Minibinder variants against an SCP2 domain-containing protein

The target is an SCP2 domain-containing protein from Pseudomonadota.

Target sequence: MSLHPELAEHIEQAFPGRLAAPPQVAQDALTLILDNGVMLTVHYAAEDAYSLRWRTGLGPDAAEMGIDTAPTHPELATAPNHLHLDDGRVVPDPVTRVGANAAANLAALVEALLHDPLMKDKTA

Starting binder sequence: SAEKRRQAAALGKKFPLEYDRFEFWIHVIENAKSPERRARAQSALEEAKRDSPEIWAVYDRLTS

Structure prediction before any mutation:
Amino acid sequence: MSLHPELAEHIEQAFPGRLAAPPQVAQDALTLILDNGVMLTVHYAAEDAYSLRWRTGLGPDAAEMGIDTAPTHPELATAPNHLHLDDGRVVPDPVTRVGANAAANLAALVEALLHDPLMKDKTA
Amino acid sequence: SAEKRRQAAALGKKFPLEYDRFEFWIHVIENAKSPERRARAQSALEEAKRDSPEIWAVYDRLTS
């Protein structure tokens, strides 16, 4: 059973008027296009296994960033989840918590992305 | 081997998003609780390989 249809419905209800298009659920992924140009691709395989990737603008130079739970950074305080910054650094995840409700995690991320797609305020 | 682990760490520092995309889906495959979840994760991994074939070739050599 996929979480993505329920997540799409939740985000649509939580952020009326802030999506540039209806959420797209296809092939077990959820794509959100925010009214500030952010394109967020959601893979929520389980409450403790997710990959949330976004592009921050248009064109070939747009930043690509993301939060994921890959077990590649066990030294970080928020491991396994971590944030990939636009400059290639990997830092503790300031937004999501493994084991928290998936809709709450995703809403927190959408809120953060509507405010600051590069997350400079949260990673300073 | 220790050398392969060092080289894999270096690959992950150079291409962190691509490296973690492979690691994420492999982890989902290894921990999948149903055939359906495993099949979807395998398809997503194949897409990741197609998106970054040169990096995948190095990753695969270092981690097999």
């Amino acid at each position: 059973m996929s979480l993505h249809p329920e997540l799409a419905e939740h985000i649509e209800q939580a952020f009326p008027g802030r999506l540039a298009a209806p959420p797209q659920v296809a092939q077990d992924a959820l794509t959100l296009i925010l009214d500030n140009g952010v394109m967020l691709t959601v893979h929520y395989a389980a409450e403790d296994a997710y990959s949330l990737r976004w592009r921050t603008g248009l064109g070939p130079d747009a930043a690509e960033m993301g939060i994921d739970t890959a077990p590649t950074h066990p030294e970080l305080a928020t491991a396994p989840n971590h944030l990939h910054l636009d400059d290639g650094r990997v830092v503790p995840d300031p937004v999501t918590r493994v084991g928290a409700n998936a809709a709450a995690n995703l809403a927190a991320l959408v809120e953060a992305l509507l405010h600051d797609p590069l997350m400079k305020d949260k990673t300073a | 081997s220790a050398e392969k682990r060092r080289q894999a760490a270096a690959l992950g520092k150079k291409f962190p998003l691509e490296y973690d995309r492979f690691e994420f889906w492999i982890h989902v495959i290894e921990n999948a609780k149903s055939p359906e979840r495993r099949a979807r994760a395998q398809s997503a991994l194949e897409e990741a390989k197609r998106d970054s074939p040169e990096i995948w070739a190095v990753y695969d050599r270092l981690t097999s």

All structures and binding outcomes here are computational predictions, not assay results.

The first design makes the substitution F24Y in binder helix 2. Against the starting sequence, it likely loses heavily on binding. Binder F24 rests against target A49, Y50 and S51, whereas the tyrosine variant cannot be placed reliably on the target. This strand surface may have no room for an added hydroxyl. The start remains the parent sequence, meaning the best so far and the basis for the next design.

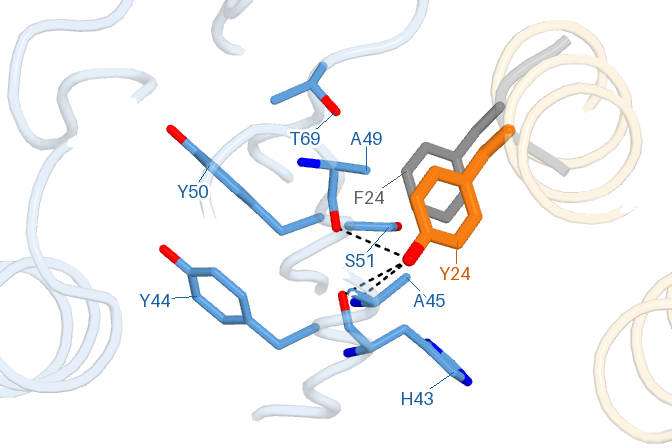
F24Y beside target H43, Y44, A45, A49, Y50, S51 and T69, with the old side chain gray, the new one orange and target residues blue. Throughout, dashed lines are the polar contacts of just the one model drawn; the description keeps to bonds found in a majority of the models.

The next design, S43R in helix 3, is predicted to make the binder stick more tightly. The serine has no lasting contact, while the arginine forms a salt bridge with target D28, and binder R37 gains a hydrogen bond to the backbone of target A45. A long, positive side chain seems well suited to reaching this acidic loop residue. S43R is carried forward.

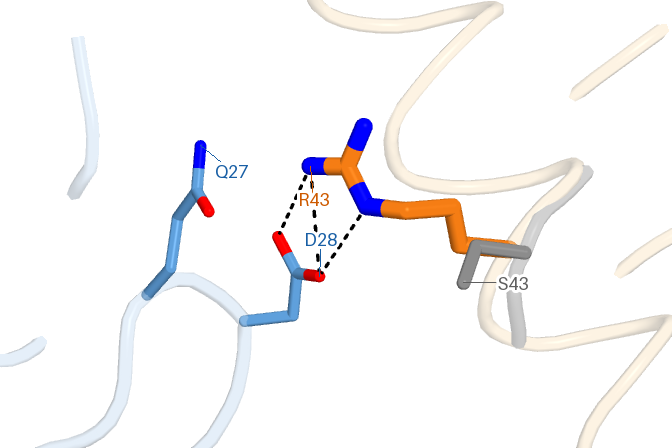
S43R with target Q27 and D28.

With R40S, one turn away in helix 3, the binder likely ranks above the parent sequence. Binder R40 lies against target D28 and forms a salt bridge with it; serine offers a hydrogen bond instead, and the bond from binder R37 to target A45 drops out. With binder R43 already pairing with that aspartate, another arginine may only add crowding and repulsion. R40S is kept.

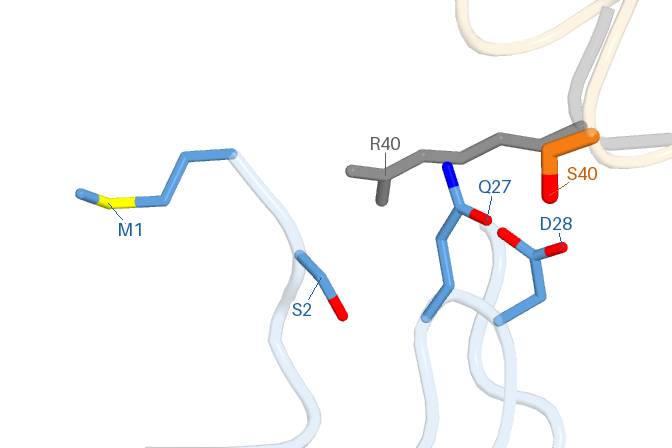
R40S with target M1, S2, Q27 and D28.

The predicted consequence of E23V, in helix 2, is preserved binding. The glutamate touches target T72, and valine extends that contact to A70 and P71 in the same loop. The wider nonpolar contact brings no evident advantage, so the parent sequence keeps E23.

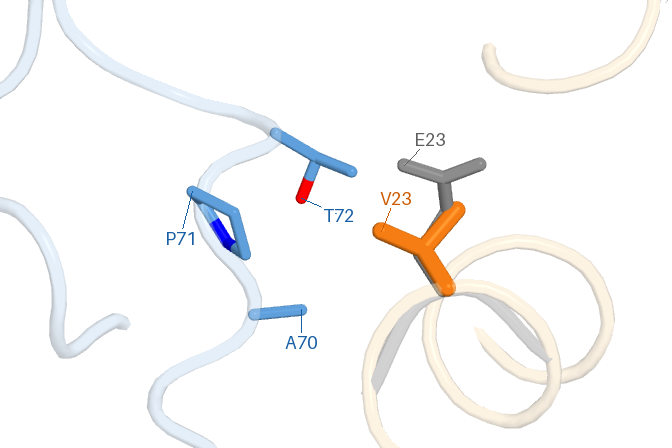
E23V with target A70, P71 and T72.

For A44S, in helix 3, the computed verdict is an improvement. Alanine makes no consistent contact, and serine only grazes target D28 and H43, while binder R43 comes to rest against target Q27. The serine may help position its neighbor, though its own contacts are too faint to explain the gain. A44S joins R40S/S43R in the parent sequence.

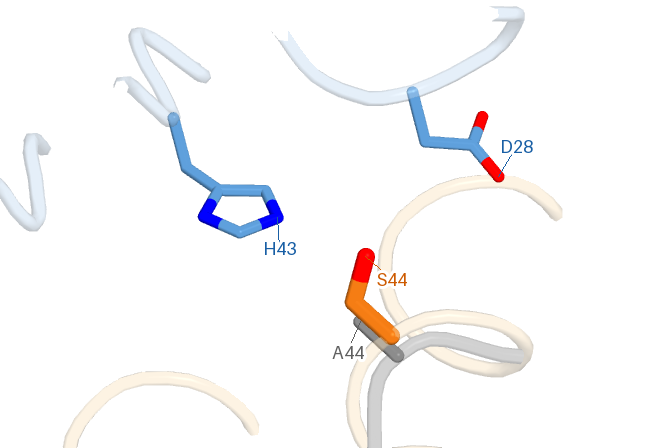
A44S with target D28 and H43.

Against this parent sequence, S40F likely ties on binding. Phenylalanine trades the serine's hydrogen bond to target D28 for packing against target D28, H43 and A45, and binder R43 loses touch with target Q27. The gains and losses plausibly cancel, which suggests that bulk alone is not arginine's drawback here. Binder S40 stays.

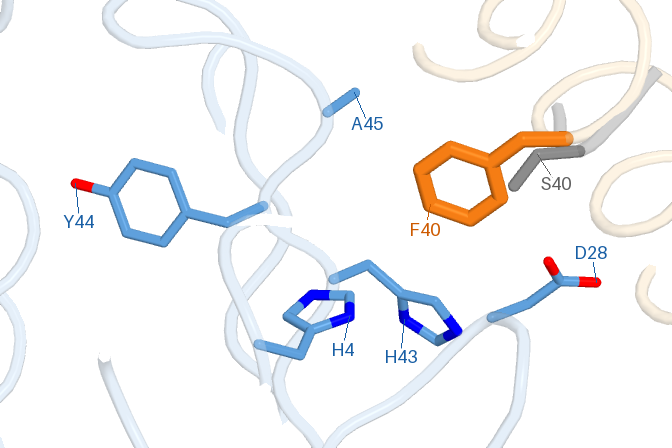
S40F with target H4, D28, H43, Y44 and A45.

Put simply, A8L in helix 1 is expected to leave the binder sticking just as before. Neither alanine nor leucine holds a contact with the target, so the extra hydrophobic surface apparently has no partner there. The substitution is not kept.

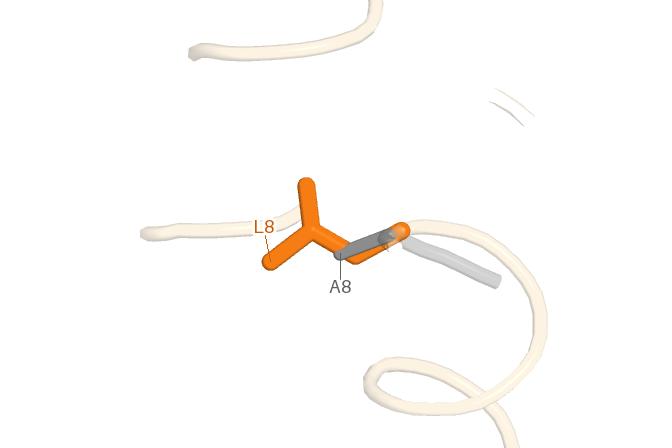
A8L, with no target residue near enough to draw.

With R37Q, in helix 3, the binder likely ranks alongside the parent sequence. In the current parent, binder R37 again donates a hydrogen bond to the backbone of target A45, and glutamine also bonds to that backbone. The positive charge therefore seems dispensable, but the parent retains R37.

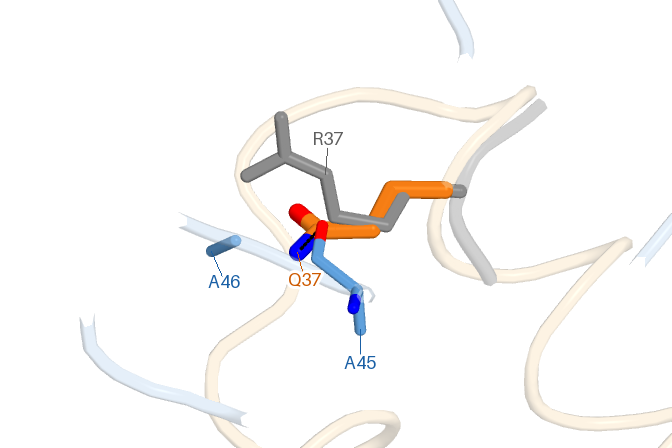
R37Q with target A45 and A46.

The modelled consequence of R21W, in helix 2, is weakened binding. Binder R21 sits near the like charge of target R53, and tryptophan removes that pairing and lies against target H43 and S51. Elsewhere, binder D20 gains packing with target D68 but loses its hydrogen bond to target H73, while binder P16 and R43 part from target G88 and Q27, respectively. The large ring may shift the binder enough to outweigh any local benefit. R21 stays.

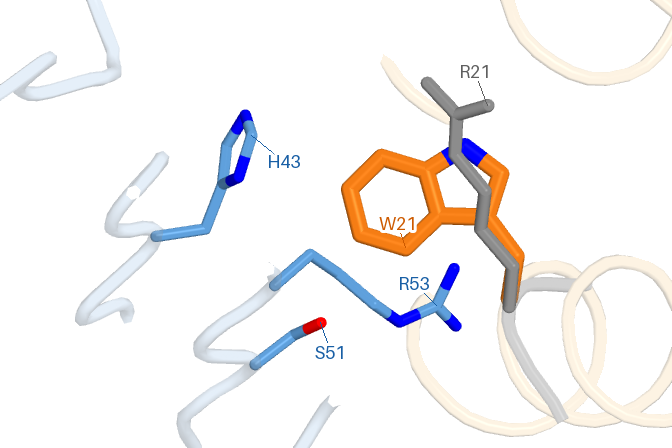
R21W with target H43, S51 and R53.

For L17K, also in helix 2, the prediction is a large setback. Leucine nestles against target R53, E64 and H84. Lysine keeps only the H84 packing and adds a hydrogen bond to the backbone of target E64. Although lined with charged residues, this patch appears to favor a branched hydrocarbon against the nonpolar parts of their side chains. The parent sequence keeps L17.

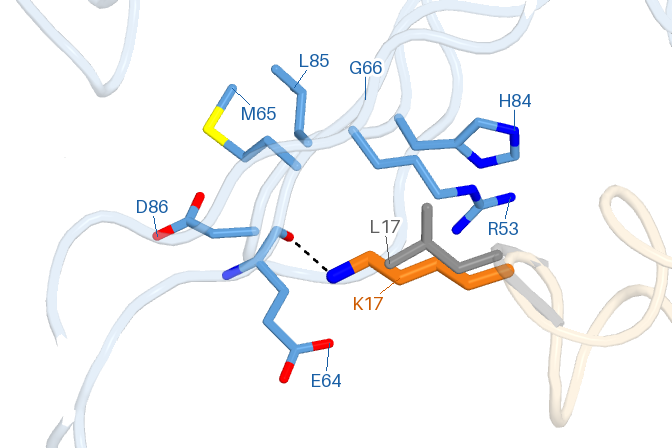
L17K with target R53, E64, M65, G66, H84, L85 and D86.

Against the parent sequence, F24E likely loses on binding by a wide margin. The ring covers target A49, Y50, S51 and A70, whereas glutamate turns to target T69 and A70, packing and hydrogen bonding there, close to the negative charge of target D68. Binder P16 and V28 lose their packing, and binder D20 loses its bond to target H73. New contacts, including hydrogen bonds from binder E36 to the target M1 backbone and from binder E47 to target H43, do not compensate. Lost nonpolar contact and charge repulsion probably both contribute, and the substitution is dropped.

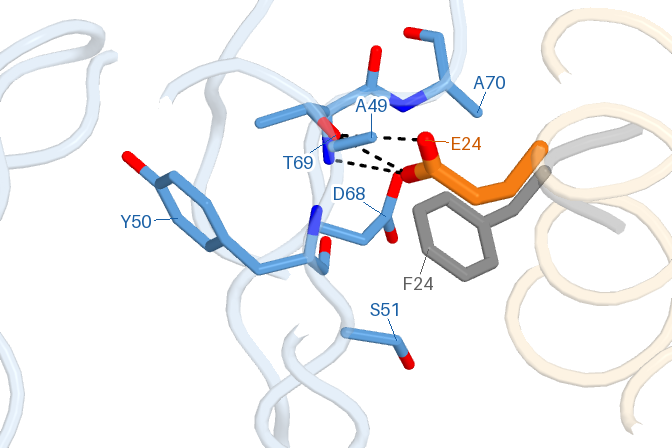
F24E with target A49, Y50, S51, D68, T69 and A70.

The design with Y19S, in helix 2, is predicted to stick much less tightly. Tyrosine leans on target T72, while serine makes no stable contact. A large side chain seems necessary to reach this loop, and the ring may also support the binder's own fold. Y19 stays.

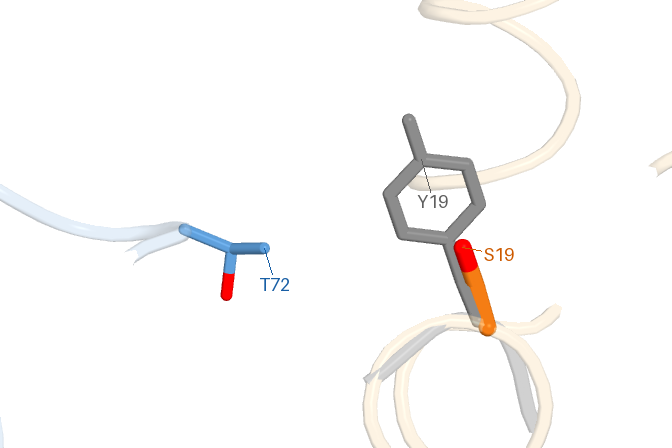
Y19S with target T72.

With D20P, at the next position, the binder likely ranks far below the parent sequence. Despite lying near target D68, the aspartate hydrogen bonds to target T72, H73, H82 and H84 and fits against target A70, T72 and H84. No dependable binding arrangement emerges for the variant. Proline cannot make those side-chain bonds and tends to disrupt helices, and either effect could account for the loss. D20 is retained.

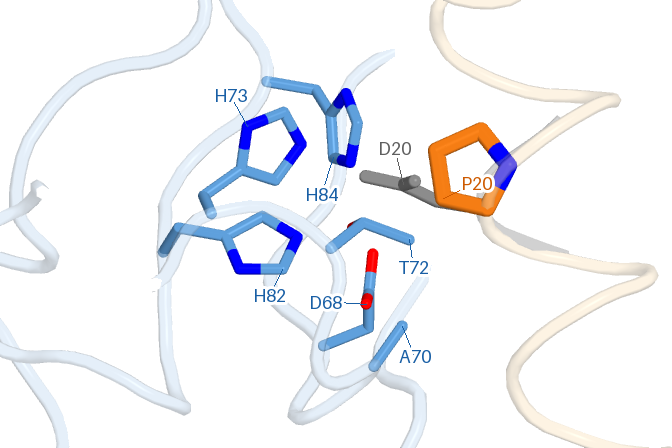
D20P overlaid on the parent's pose, with target D68, A70, T72, H73, H82 and H84.

The expected consequence of E18Q, in helix 2, is unchanged binding. Neither side chain engages the target steadily, so the charge seems to matter little. Binder P16 picks up a contact with target V90 to no apparent benefit, and E18 stays.

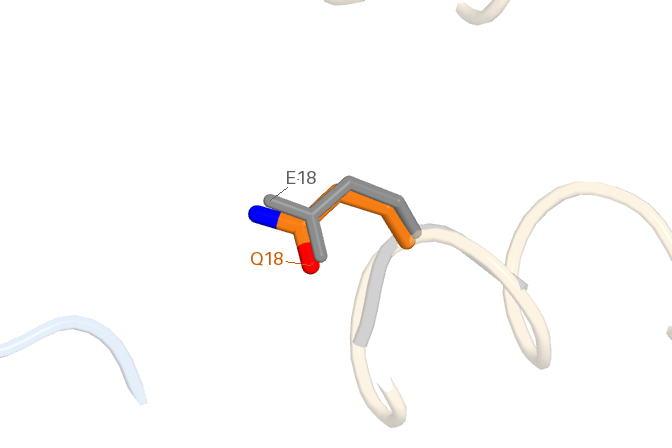
E18Q, with no target residue near enough to draw.

For P16I, in helix 2, the computed result is a setback. Proline sits against target G88, while isoleucine meets target V90 instead. Binder K14 and E18 gain salt bridges to target E64 and R53, respectively, but binder E18 also nears the like charge of target E64, and binder R43 leaves target Q27. Proline's rigidity may set a local geometry that is worth more than the new ion pairs. P16 remains.

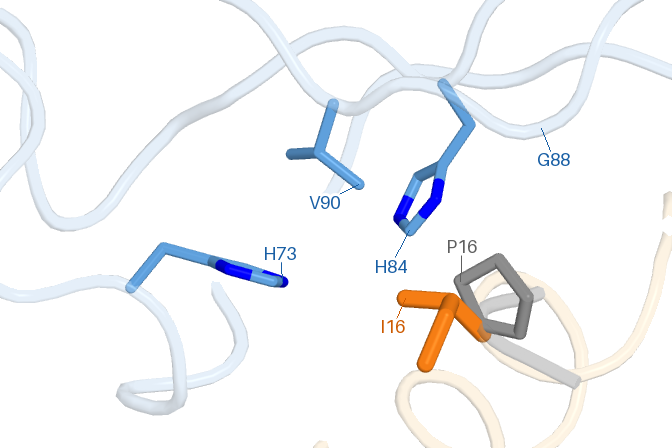
P16I with target H73, H84, G88 and V90.

Against the parent sequence, F24L likely ties on binding. Leucine keeps the contacts with target S51 and A70 but gives up target A49 and Y50. Binder V28 loses target A45, while binder E47 gains a hydrogen bond to target H43. Read with F24Y and F24E, this suggests that the site needs a wholly nonpolar side chain, though not necessarily a ring. The parent sequence keeps F24.

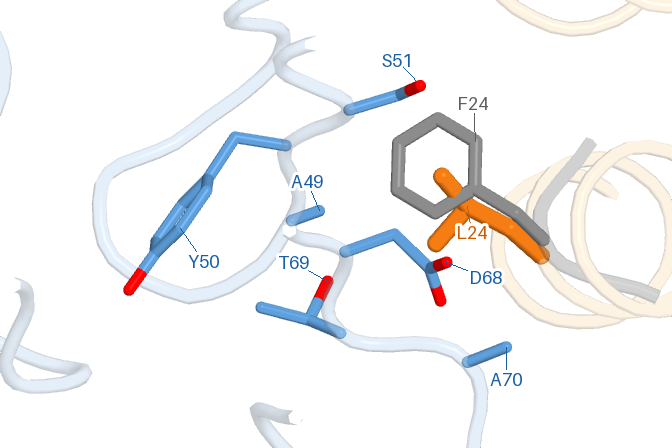
F24L with target A49, Y50, S51, D68, T69 and A70.

The best design overall carries R40S/S43R/A44S. It is predicted to bind far better than the start, and its interface is modelled with confidence.

Final binder sequence: SAEKRRQAAALGKKFPLEYDRFEFWIHVIENAKSPERRASAQRSLEEAKRDSPEIWAVYDRLTS

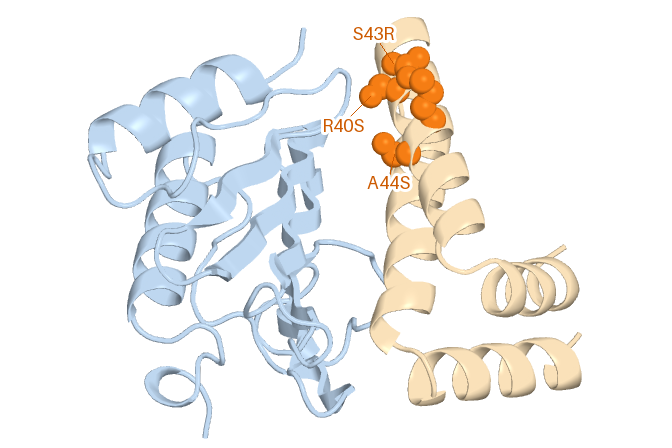
The final complex, with the target pale blue, the binder pale orange and the R40S/S43R/A44S side chains as orange spheres.

The predictions favor a binder whose helix 2 carries the interface. They call for leucine at position 17 against target R53, E64 and H84, a large side chain such as tyrosine at 19 against target T72, and aspartate at 20 to bond with that threonine and the nearby histidines. Position 24 needs a nonpolar residue, either phenylalanine or leucine, against target S51 and A70. Binder P16 and R21 are also worth keeping. Binder W25, H27 and V28 touch target H43, P71 and A45, respectively, but no substitution tests their importance.

On helix 3, the predictions favor arginine at 43 paired with target D28, serine at 44, and serine or phenylalanine over another arginine at 40. Binder positions 8, 18, 23 and 37 tolerate the substitutions tried without gaining from them. The changes to avoid are a hydroxyl or negative charge at 24, lysine at 17, serine at 19, proline at 20, tryptophan at 21 and isoleucine at 16. Several of these add contacts and still weaken predicted binding, so any new contact should be weighed against those it displaces.